How does a small binder hold an ArsR family regulator?

The target is an ArsR family transcriptional regulator from Candidatus Aenigmatarchaeota archaeon, possibly shown here as a single domain.

Target sequence: MKKHLDWLTEEEKVKRLSAATSRVYEVIRANWPTNPLEVARLLGDDGKEKSLSAKYIYHFRKLKKLGLIMVKKMGNTYIAWPNEIEKLRIIRDMVREV

Starting binder, 88 residues: MSKKEFKALKKELIKELEKGFKILDKPFEAVYEIHQYTVKNKDDDDKDSEEYEKELGELGKKKFRLKERFLKSFDKVLELFEELKRAQ

Predicted complex (target, then binder):
């Protein structure tokens, strides 16, 4: 089961997202690196800081589980960016081996 | 291309990749700065809302500029990588 999900294309993974999580993914792609409160602000979502953070951390976790984004804890927040940025390290290793 | 030219091109590409990784840290630091500003000011009744949005906008512009520096470094990396591929 887990191995089959790893073979899905980005488009196939995005089609599995709810509308709400898909909107979060699009904001991350356009504004990376970003964090939950910035995503909330960019989506016009108003509310208390801790409630908004919890709401958008949920979406970050879903996206990370699907391999669409990376997430890193930094201080008291989580910062997200697209998984494709990590491919730079792979390119470096490939060039060094040549 | 000569062996010396190929080796020099490979060395330049590695140098640009390593430069890019150093540059990449800066927009992440900028996001944390935005976060700290937001946590301090979002629910502060004494903070003027127009000033809040303006200052947050300036921090966002800083992040954008730092991200653009990285993206330009990445464009250079891709250019060098394609040149290296054609030489093989």
């Amino acid at each position: 089961m887990k191995k089959h999900l790893d073979w899905l294309t980005e488009e196939e993974k995005v089609k599995r997202l709810s509308a709400a999580t898909s909107r979060v993914y699009e904001v991350i792609r356009a504004n990376w690196p970003t964090n939950p409160l910035e995503v909330a602000r960019l989506l016009g979502d108003d509310g208390k800081e801790k409630s908004l953070s919890a709401k958008y951390i949920y979406h970050f976790r879903k996206l990370k589980k699907l391999g669409l984004i990376m997430v890193k804890k930094m201080g008291n927040t989580y910062i997200a960016w697209p998984n494709e940025i990590e491919k730079l390290r792979i390119i470096r290793d490939m060039v060094r081996e040549v | 291309m000569s062996k010396k030219e190929f080796k020099a091109l490979k060395k330049e590409l590695i140098k640009e990749l390593e430069k890019g990784f150093k540059i990449l840290d800066k927009p992440f630091e900028a996001v944390y700065e935005i976060h700290q500003y937001t946590v301090k000011n979002k629910d502060d009744d004494d903070k003027d809302s127009e000033e809040y949005e303006k200052e947050l906008g300036e921090l966002g512009k800083k992040k954008f500029r730092l991200k653009e520096r990285f993206l330009k470094s990445f464009d250079k990396v891709l250019e060098l990588f394609e040149e290296l591929k054609r030489a093989q």

Nobody has measured binding here; the structures and the effects described are all computed by a model that predicts structures.

What happens if the binder's second helix changes at two places, with Leu56Glu and Lys63Tyr? In the starting design, Leu56 rests against the target's Arg41. Lys63 has more to do: it hydrogen-bonds to the backbone of the target's Asn31 and Pro33 and forms a salt bridge with Glu38. The pair comes out far behind in the prediction, and neither substitution is kept. The model no longer places the two proteins together with any confidence, so there are no new contacts to read. One likely factor is that tyrosine has no positive charge to offer Glu38, but the step cannot separate the two substitutions.

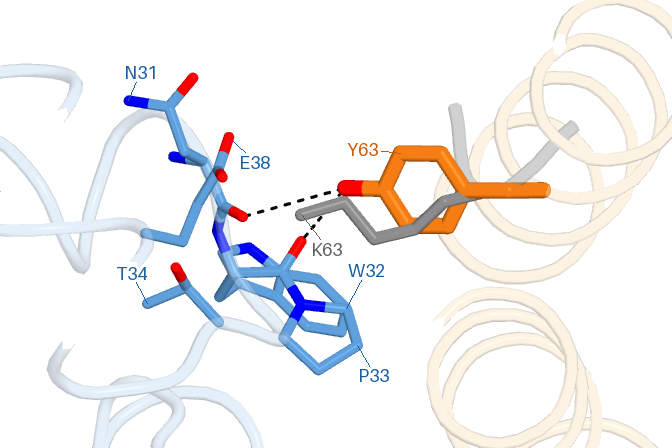
Close-up of the binder's Lys63Tyr, with the old side chain in gray, the new one in orange, and the target's Asn31, Trp32, Pro33, Thr34 and Glu38 in blue. Dashes in these pictures mark polar contacts in a single prediction; the discussion ignores those that don't recur across predictions.

Can the binder do without two of its other lysines? This step combines Lys10Tyr, in the first helix, with Lys42Pro, in the loop between the helices. Lys10 lies along the target's Val95 and Arg96 and hydrogen-bonds to the backbone of Val98; Lys42 has a salt bridge with Asp46 and a hydrogen bond to the backbone of Gly47. Predicted binding is weaker, and the working design stays as it was. Tyr10 finds replacements, touching Val95 and Val98 and hydrogen-bonding to the backbone of Val95, but Pro42 holds nothing steadily. Proline's uncharged side chain cannot replace the salt bridge to Asp46, which probably contributes to the loss.

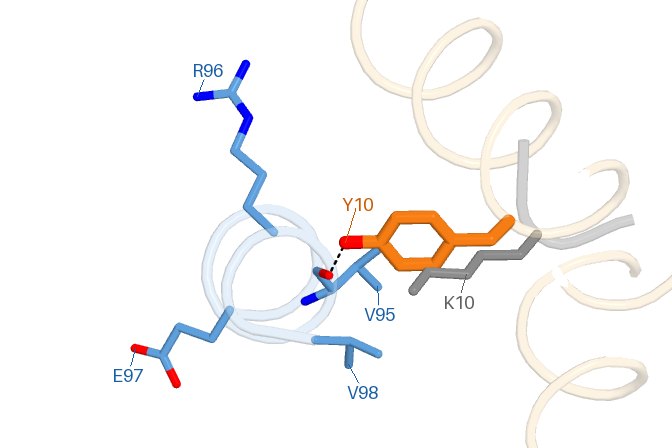
Close-up of the binder's Lys10Tyr near the target's Val95, Arg96, Glu97 and Val98.

What do two modest enlargements do, Gly20Ala in the first helix and Lys67Arg in the second? Gly20 has no steady contact with the target. Lys67 lies against the target's Trp32 and hydrogen-bonds to the backbone of Ala30 and Trp32. This step comes out ahead in the prediction, so both substitutions are carried forward. Ala20 now touches the target's Leu88, as does the binder's Val77, while Arg67 keeps every contact the lysine had. Some contacts with the target's Arg96 and Trp32 disappear elsewhere. A small nonpolar side chain beside Leu88 is a plausible source of the gain, though the arginine may share in it.

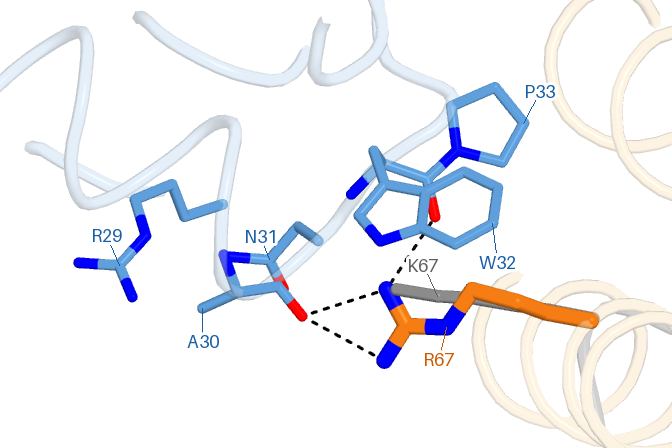
Close-up of the binder's Lys67Arg near the target's Arg29, Ala30, Asn31, Trp32 and Pro33.

Would a charge be welcome at position 17? The step joins Leu17Arg, in the first helix, with Glu53Ala and Arg67His in the second. In the working design, Leu17 covers the target's Leu88, Ile91 and Arg92, Glu53 has a salt bridge with Arg41, and Arg67 has the contacts just described. Predicted binding is weaker, and all three are dropped. Arg17 ends up close to the target's Arg92, Ala53 touches nothing steadily, and His67 keeps its hydrogen bond to the backbone of Trp32 but loses the one to Ala30. Two positive charges near each other tend to repel, which may be part of the cost.

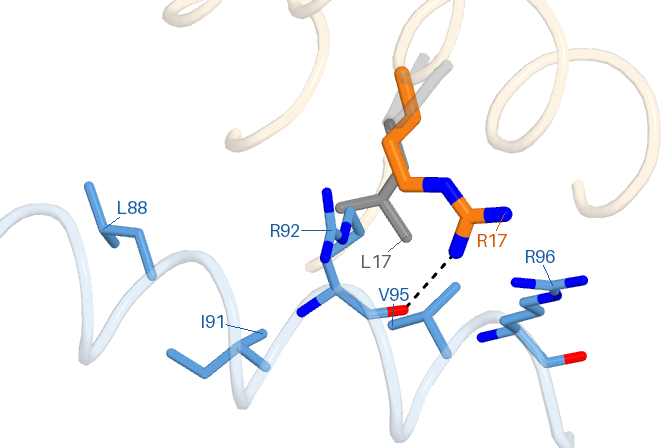
Close-up of the binder's Leu17Arg near the target's Leu88, Ile91, Arg92, Val95 and Arg96.

If alanine can sit at position 20, can something long and charged? Here Ala20Arg comes with Leu71Ile, in the second helix. Ala20 touches the target's Leu88, and Leu71 rests on Trp32. The design falls behind in the prediction, and the working design is unchanged. Arg20 makes no steady contact, Ile71 meets Trp32 only weakly, and the binder's Val77 lets go of Leu88. Three first-helix residues do regain contact with the target's Arg96, evidently without making up the difference. A likely reason is that a charged side chain gains little beside nonpolar Leu88.

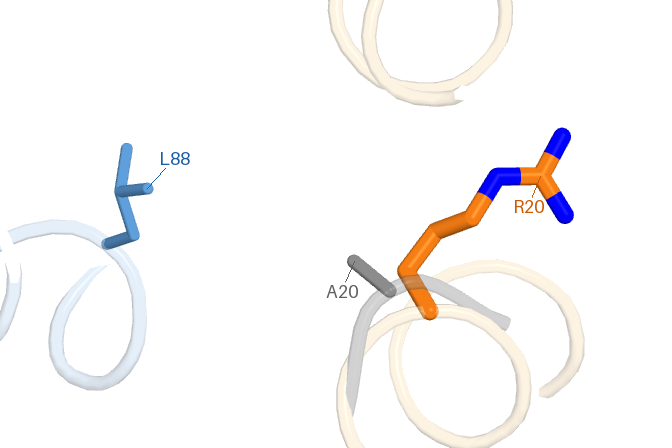
Close-up of the binder's Ala20Arg near the target's Leu88.

What if the hydrogen bonds at position 67 are given up for a nonpolar side chain? Arg67Leu is combined with two first-helix substitutions, Leu13Val and Pro27Trp. Leu13 touches the target's Val95, Pro27 touches Pro33, and Arg67 hydrogen-bonds to the backbone of Ala30 and Trp32. The result is far behind the working design, which stands. Trp27 does reach both Trp32 and Pro33, but Val13 has only a faint hold on Val95 and Leu67 has no steady contact. Since leucine's side chain cannot form hydrogen bonds, the loss at 67 is a reasonable suspect, though not an isolated one.

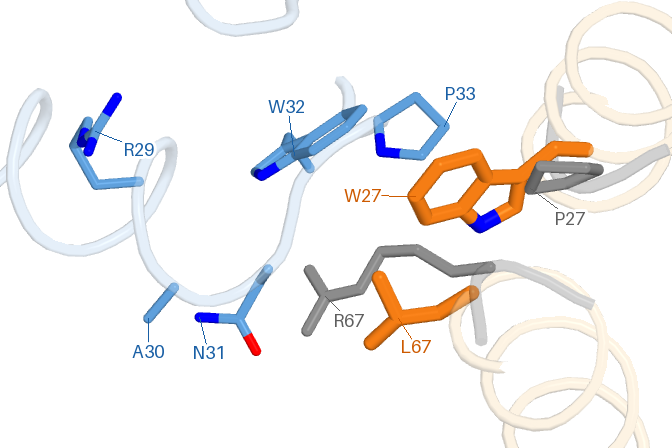
Close-up of the binder's Arg67Leu and Pro27Trp near the target's Arg29, Ala30, Asn31, Trp32 and Pro33.

How much does trimming bulky nonpolar residues cost? Phe21Ala and Val31Ser alter the first helix, and Phe64Asn the second. Phe21 covers the target's Leu88, Arg89 and Arg92; Val31 touches Pro33, Thr34, Asn35 and Ile79; Phe64 rests on Asn31. Predicted binding is about level, and the three are not adopted. Ala21 keeps only a trace of contact with Leu88, and Asn64 has none that lasts. Ser31, however, hydrogen-bonds to the backbone of Pro33, and its own backbone bonds to Asn35. These polar contacts may offset some of the lost nonpolar surface.

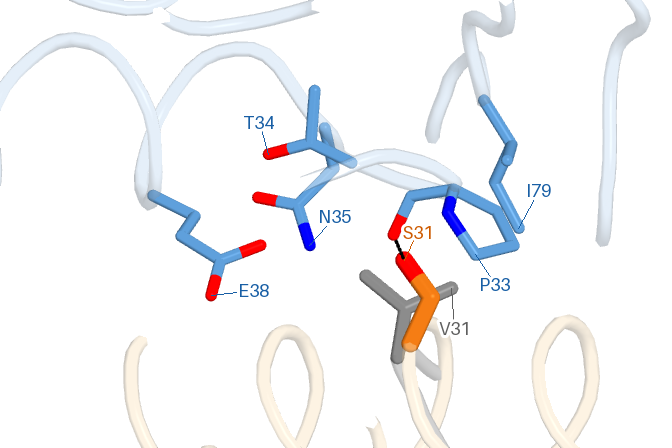
Close-up of the binder's Val31Ser near the target's Pro33, Thr34, Asn35, Glu38 and Ile79.

Can smaller polar residues replace a tyrosine and a histidine in the first helix? The step makes Tyr32Asn and His35Thr there, plus Glu53Asn in the second helix. Tyr32 lies on the target's Met74, Gly75 and Thr77; His35 hydrogen-bonds to Asn35 and Asn76 and touches Thr77; Glu53 pairs with Arg41. Predicted binding is weaker, and nothing is carried forward. Asn32 and Asn53 hold nothing steadily, while Thr35 keeps only the hydrogen bond to Asn35. Nearby, the binder's Thr38 and Val39 also lose their target contacts. The shorter side chains probably cover less of the surface.

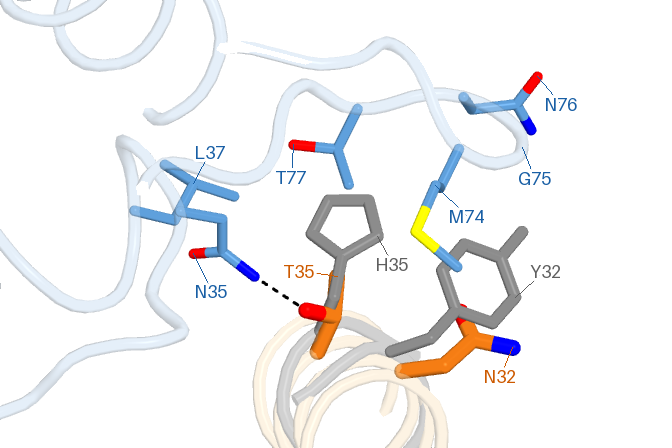
Close-up of the binder's His35Thr and Tyr32Asn near the target's Asn35, Leu37, Met74, Gly75, Asn76 and Thr77.

Does position 28 need an aromatic ring, or will any nonpolar side chain do? Phe28Leu is paired with Ile34Pro, also in the first helix. Phe28 touches the target's Pro33, Lys72, Ile79 and Trp81, and Ile34 touches Glu38. The pair lands far behind in the prediction and is rejected. Leu28 keeps Pro33 and Trp81 but loses Lys72 and Ile79; Pro34 merely grazes Gly75. Neighboring residues 31, 32 and 35 each lose a contact as well. Proline tends to disrupt a helix, which may explain much of the damage, so the step says little about leucine alone.

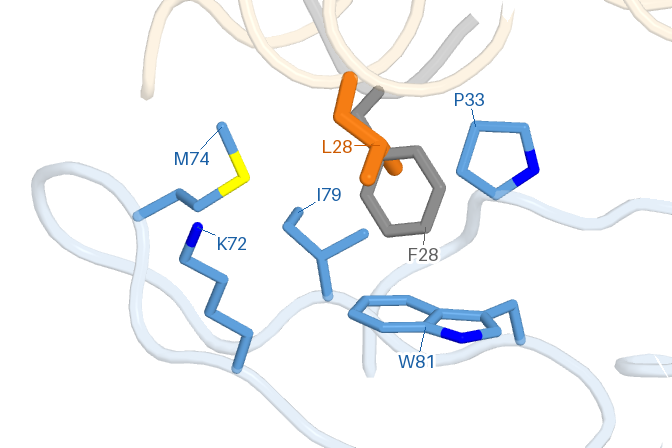
Close-up of the binder's Phe28Leu near the target's Pro33, Lys72, Met74, Ile79 and Trp81.

What is the hydroxyl of Tyr32 worth? Tyr32Phe removes it, and the same step brings Arg67His. Tyr32 touches the target's Met74, Gly75 and Thr77, while Arg67 holds the backbone of Ala30 and Trp32. The design comes out behind in the prediction, and the working design remains. Phe32 keeps all three of the tyrosine's contacts, so nothing there accounts for the drop. His67 still bonds to Trp32 but no longer to the backbone of Ala30, and the binder's Ala20 and Leu71 lose their contacts. Histidine's shorter reach is a possible cause, not a proven one.

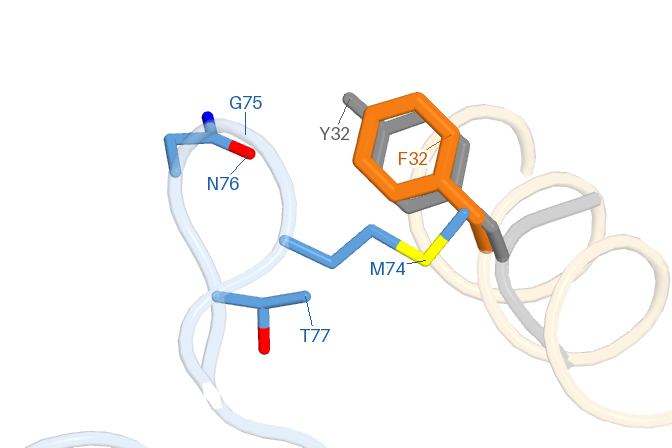
Close-up of the binder's Tyr32Phe near the target's Met74, Gly75, Asn76 and Thr77.

Can one large ring at position 31 stand in for the ring at 32? Val31Trp and Tyr32Ser sit side by side in the first helix, joined by Asp43Gly in the loop. Val31 touches the target's Pro33, Thr34, Asn35 and Ile79; Tyr32 has the contacts already given; Asp43 has only slight contact with Glu49. The prediction shows no real change, and the working design is kept. Trp31 retains the valine's contacts, adds Met74 and Thr77, and hydrogen-bonds to Asn35. Ser32 and Gly43 have no steady contacts, and His35 loses both its hydrogen bonds. The tryptophan's larger surface may compensate for part of this.

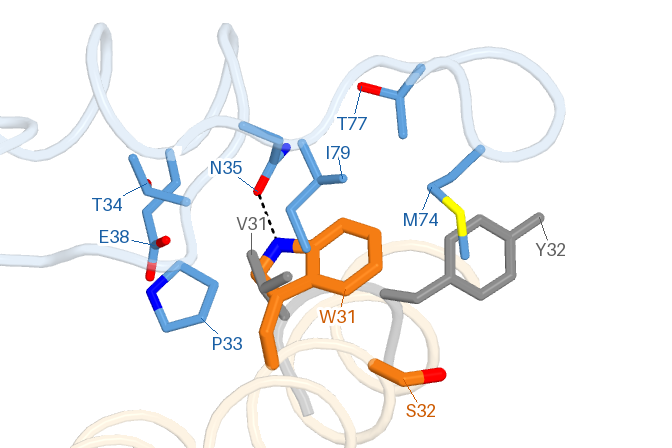
Close-up of the binder's Val31Trp and Tyr32Ser near the target's Pro33, Thr34, Asn35, Glu38, Met74, Thr77 and Ile79.

How does the second helix take Leu56Ile together with Phe74Asn? Leu56 rests on the target's Arg41, and Phe74 on Leu88. Predicted binding is essentially unchanged, so the substitutions are not adopted. Ile56 still touches Arg41 and Asn74 still touches Leu88, although Ala20 loses Leu88 and Glu53 loses its salt bridge with Arg41. Isoleucine resembles leucine in size and polarity, so tolerance at 56 is unsurprising; the contacts do not show why the asparagine costs so little.

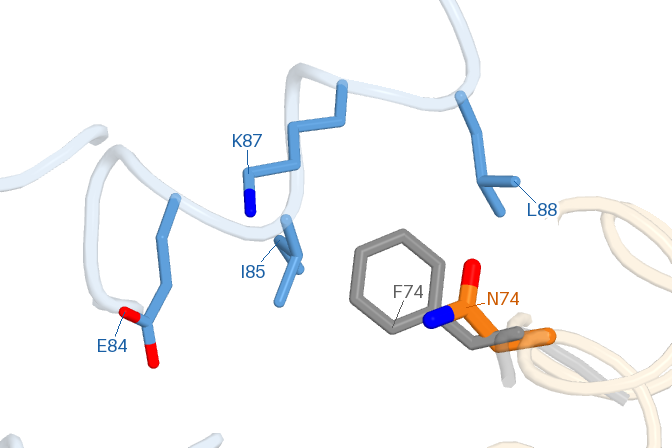
Close-up of the binder's Phe74Asn near the target's Glu84, Ile85, Lys87 and Leu88.

What if position 20 grows while staying nonpolar? Ala20Ile is tested alongside Phe81Glu, near the end of the second helix. Ala20 touches the target's Leu88; Phe81 covers Ile91 and Met94. The pair comes out behind in the prediction and is set aside. Ile20 still touches Leu88, while Glu81 keeps Ile91 but gives up Met94. A negative charge suits these nonpolar neighbors poorly, making Glu81 a likely contributor, but the isoleucine is not cleared.

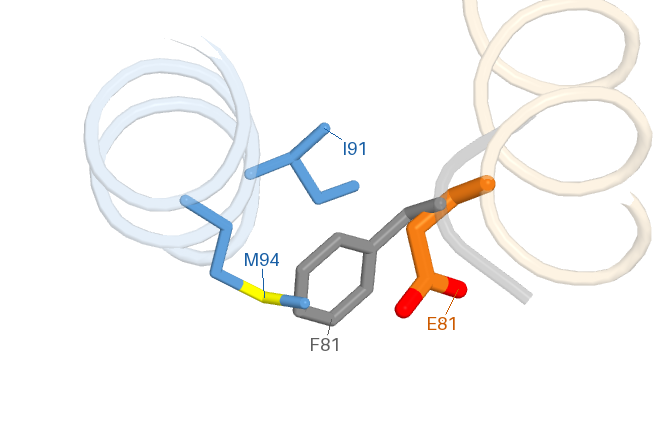
Close-up of the binder's Phe81Glu near the target's Ile91 and Met94.

Can the charge at position 63 be reversed? Lys63Asp, in the second helix, arrives with Leu13Ile and Pro27His in the first. Lys63 hydrogen-bonds to the backbone of the target's Asn31 and Pro33, touches Pro33 and pairs with Glu38; Leu13 rests on Val95 and Pro27 on Pro33. Predicted binding is much weaker, and the working design stays. Ile13 and His27 keep their partners, but Asp63 is left with slight contact at Pro33. Aspartate cannot form the salt bridge and carries the same charge as Glu38, which is the likeliest explanation the contacts offer.

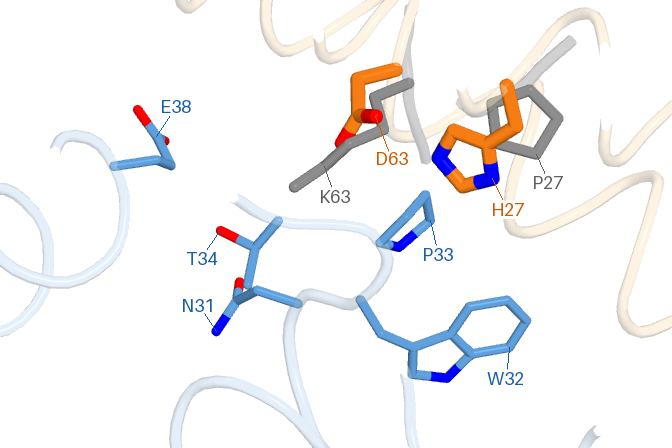
Close-up of the binder's Lys63Asp and Pro27His near the target's Asn31, Trp32, Pro33, Thr34 and Glu38.

What follows when three first-helix residues change together, as Leu17Ile, Asp25Glu and Val31Asn? Leu17 covers the target's Leu88, Ile91 and Arg92, Asp25 has no steady contact, and Val31 touches Pro33, Thr34, Asn35 and Ile79. The step comes out ahead in the prediction, and all three are carried forward. Ile17 keeps the leucine's contacts, and Glu25 still has none. Asn31 gives up Ile79 but hydrogen-bonds to Asn35, while His35 loses its own bond to that residue. A polar side chain suits polar Asn35, which may help, yet no one of the three can claim the gain.

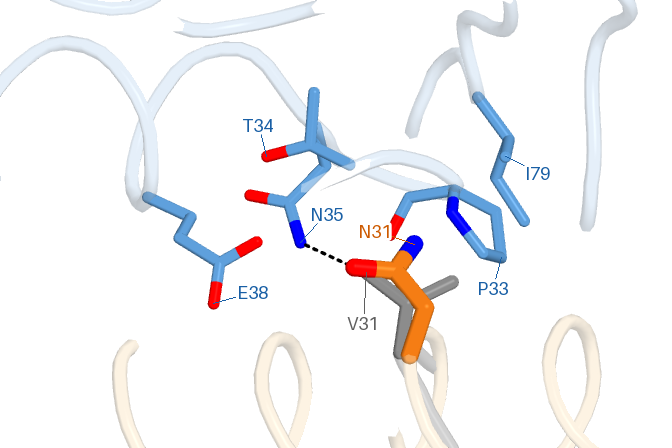
Close-up of the binder's Val31Asn near the target's Pro33, Thr34, Asn35, Glu38 and Ile79.

Is a bigger aromatic ring better at position 70? Phe70Trp, in the second helix, comes with Leu24Ala in the first. Phe70 covers the target's Trp32, Ile85 and Leu88, whereas Leu24 makes only light contact with Trp32 and Ile85. Predicted binding is weaker, and the working design holds. Trp70 keeps Trp32 and Ile85 but loses Leu88, and Ala24 touches nothing steadily. The larger ring may fit this spot less well, though the trimmed leucine could matter too.

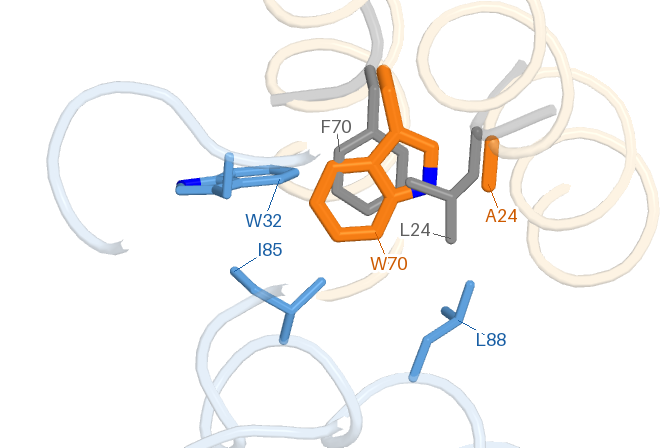
Close-up of the binder's Phe70Trp and Leu24Ala near the target's Trp32, Ile85 and Leu88.

How does the interface respond to more polarity at three points: Ile17Ser and Phe28Tyr in the first helix, and Lys42His in the loop? Ile17 covers the target's Leu88, Ile91 and Arg92; Phe28 touches Pro33, Lys72, Ile79 and Trp81; Lys42 pairs with Asp46 and bonds to the backbone of Gly47. The trio falls behind in the prediction and is not kept. Ser17 retains only Arg92, and Tyr28 only Pro33 and Trp81. His42 still bonds to the backbone of Gly47 and now touches Glu49, but its salt bridge is gone. Small, polar serine offers little to Leu88 and Ile91, a probable part of the loss.

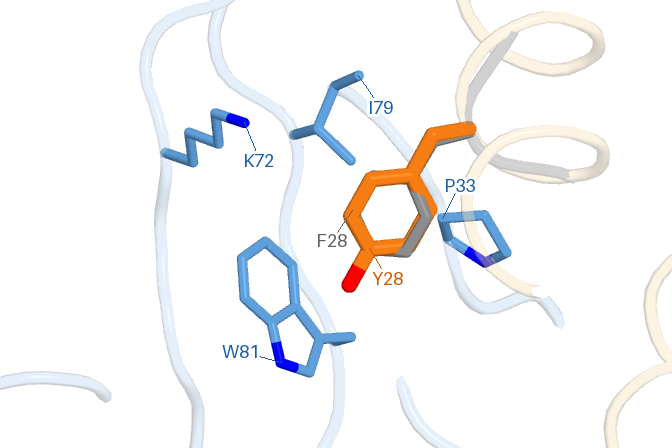
Close-up of the binder's Phe28Tyr near the target's Pro33, Lys72, Ile79 and Trp81.

The best design overall is therefore the working design with Gly20Ala, Lys67Arg, Leu17Ile, Asp25Glu and Val31Asn, and its predicted binding is far stronger than the starting design's.

Final binder: MSKKEFKALKKELIKEIEKAFKILEKPFEANYEIHQYTVKNKDDDDKDSEEYEKELGELGKKKFRLRERFLKSFDKVLELFEELKRAQ

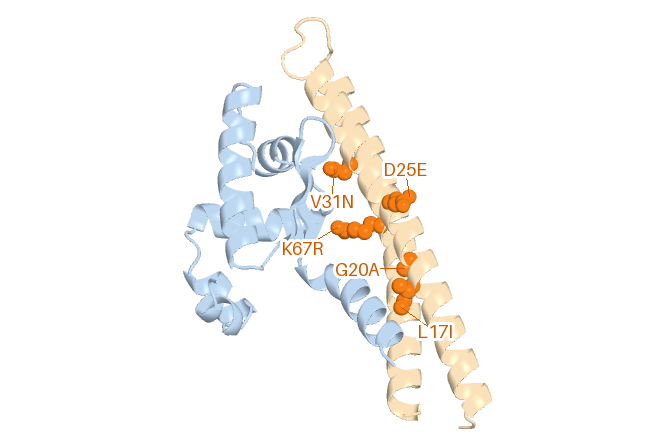
The whole final complex, with the target in pale blue, the binder in pale orange, and the side chains that differ from the start as orange spheres.

What, then, does this target want from a binder? The predictions favor a nonpolar patch facing the target's Leu88, Ile91, Met94 and Val95. Binder position 17 does well with leucine or isoleucine, and position 20 with alanine; phenylalanine serves at 70 and 81. Phenylalanine is also the best choice seen at 28, against Pro33, Ile79 and Trp81. Around the target's Ala30 to Glu38, the predictions favor a lysine at 63 and an arginine or lysine at 67, long side chains that reach backbone and, at 63, also pair with Glu38. Lysine at 42 suits Asp46. Position 31 is more forgiving, and asparagine there belongs to the best design.

What to avoid is charge or small polar groups at 17, arginine at 20, a negative charge at 81, loss of the positive charge at 63, and leucine or histidine at 67. Proline at 34 or 42 also appears only in designs that fall behind. Every one of these substitutions was tried in company, so each lesson is a leaning, not a verdict on a single residue.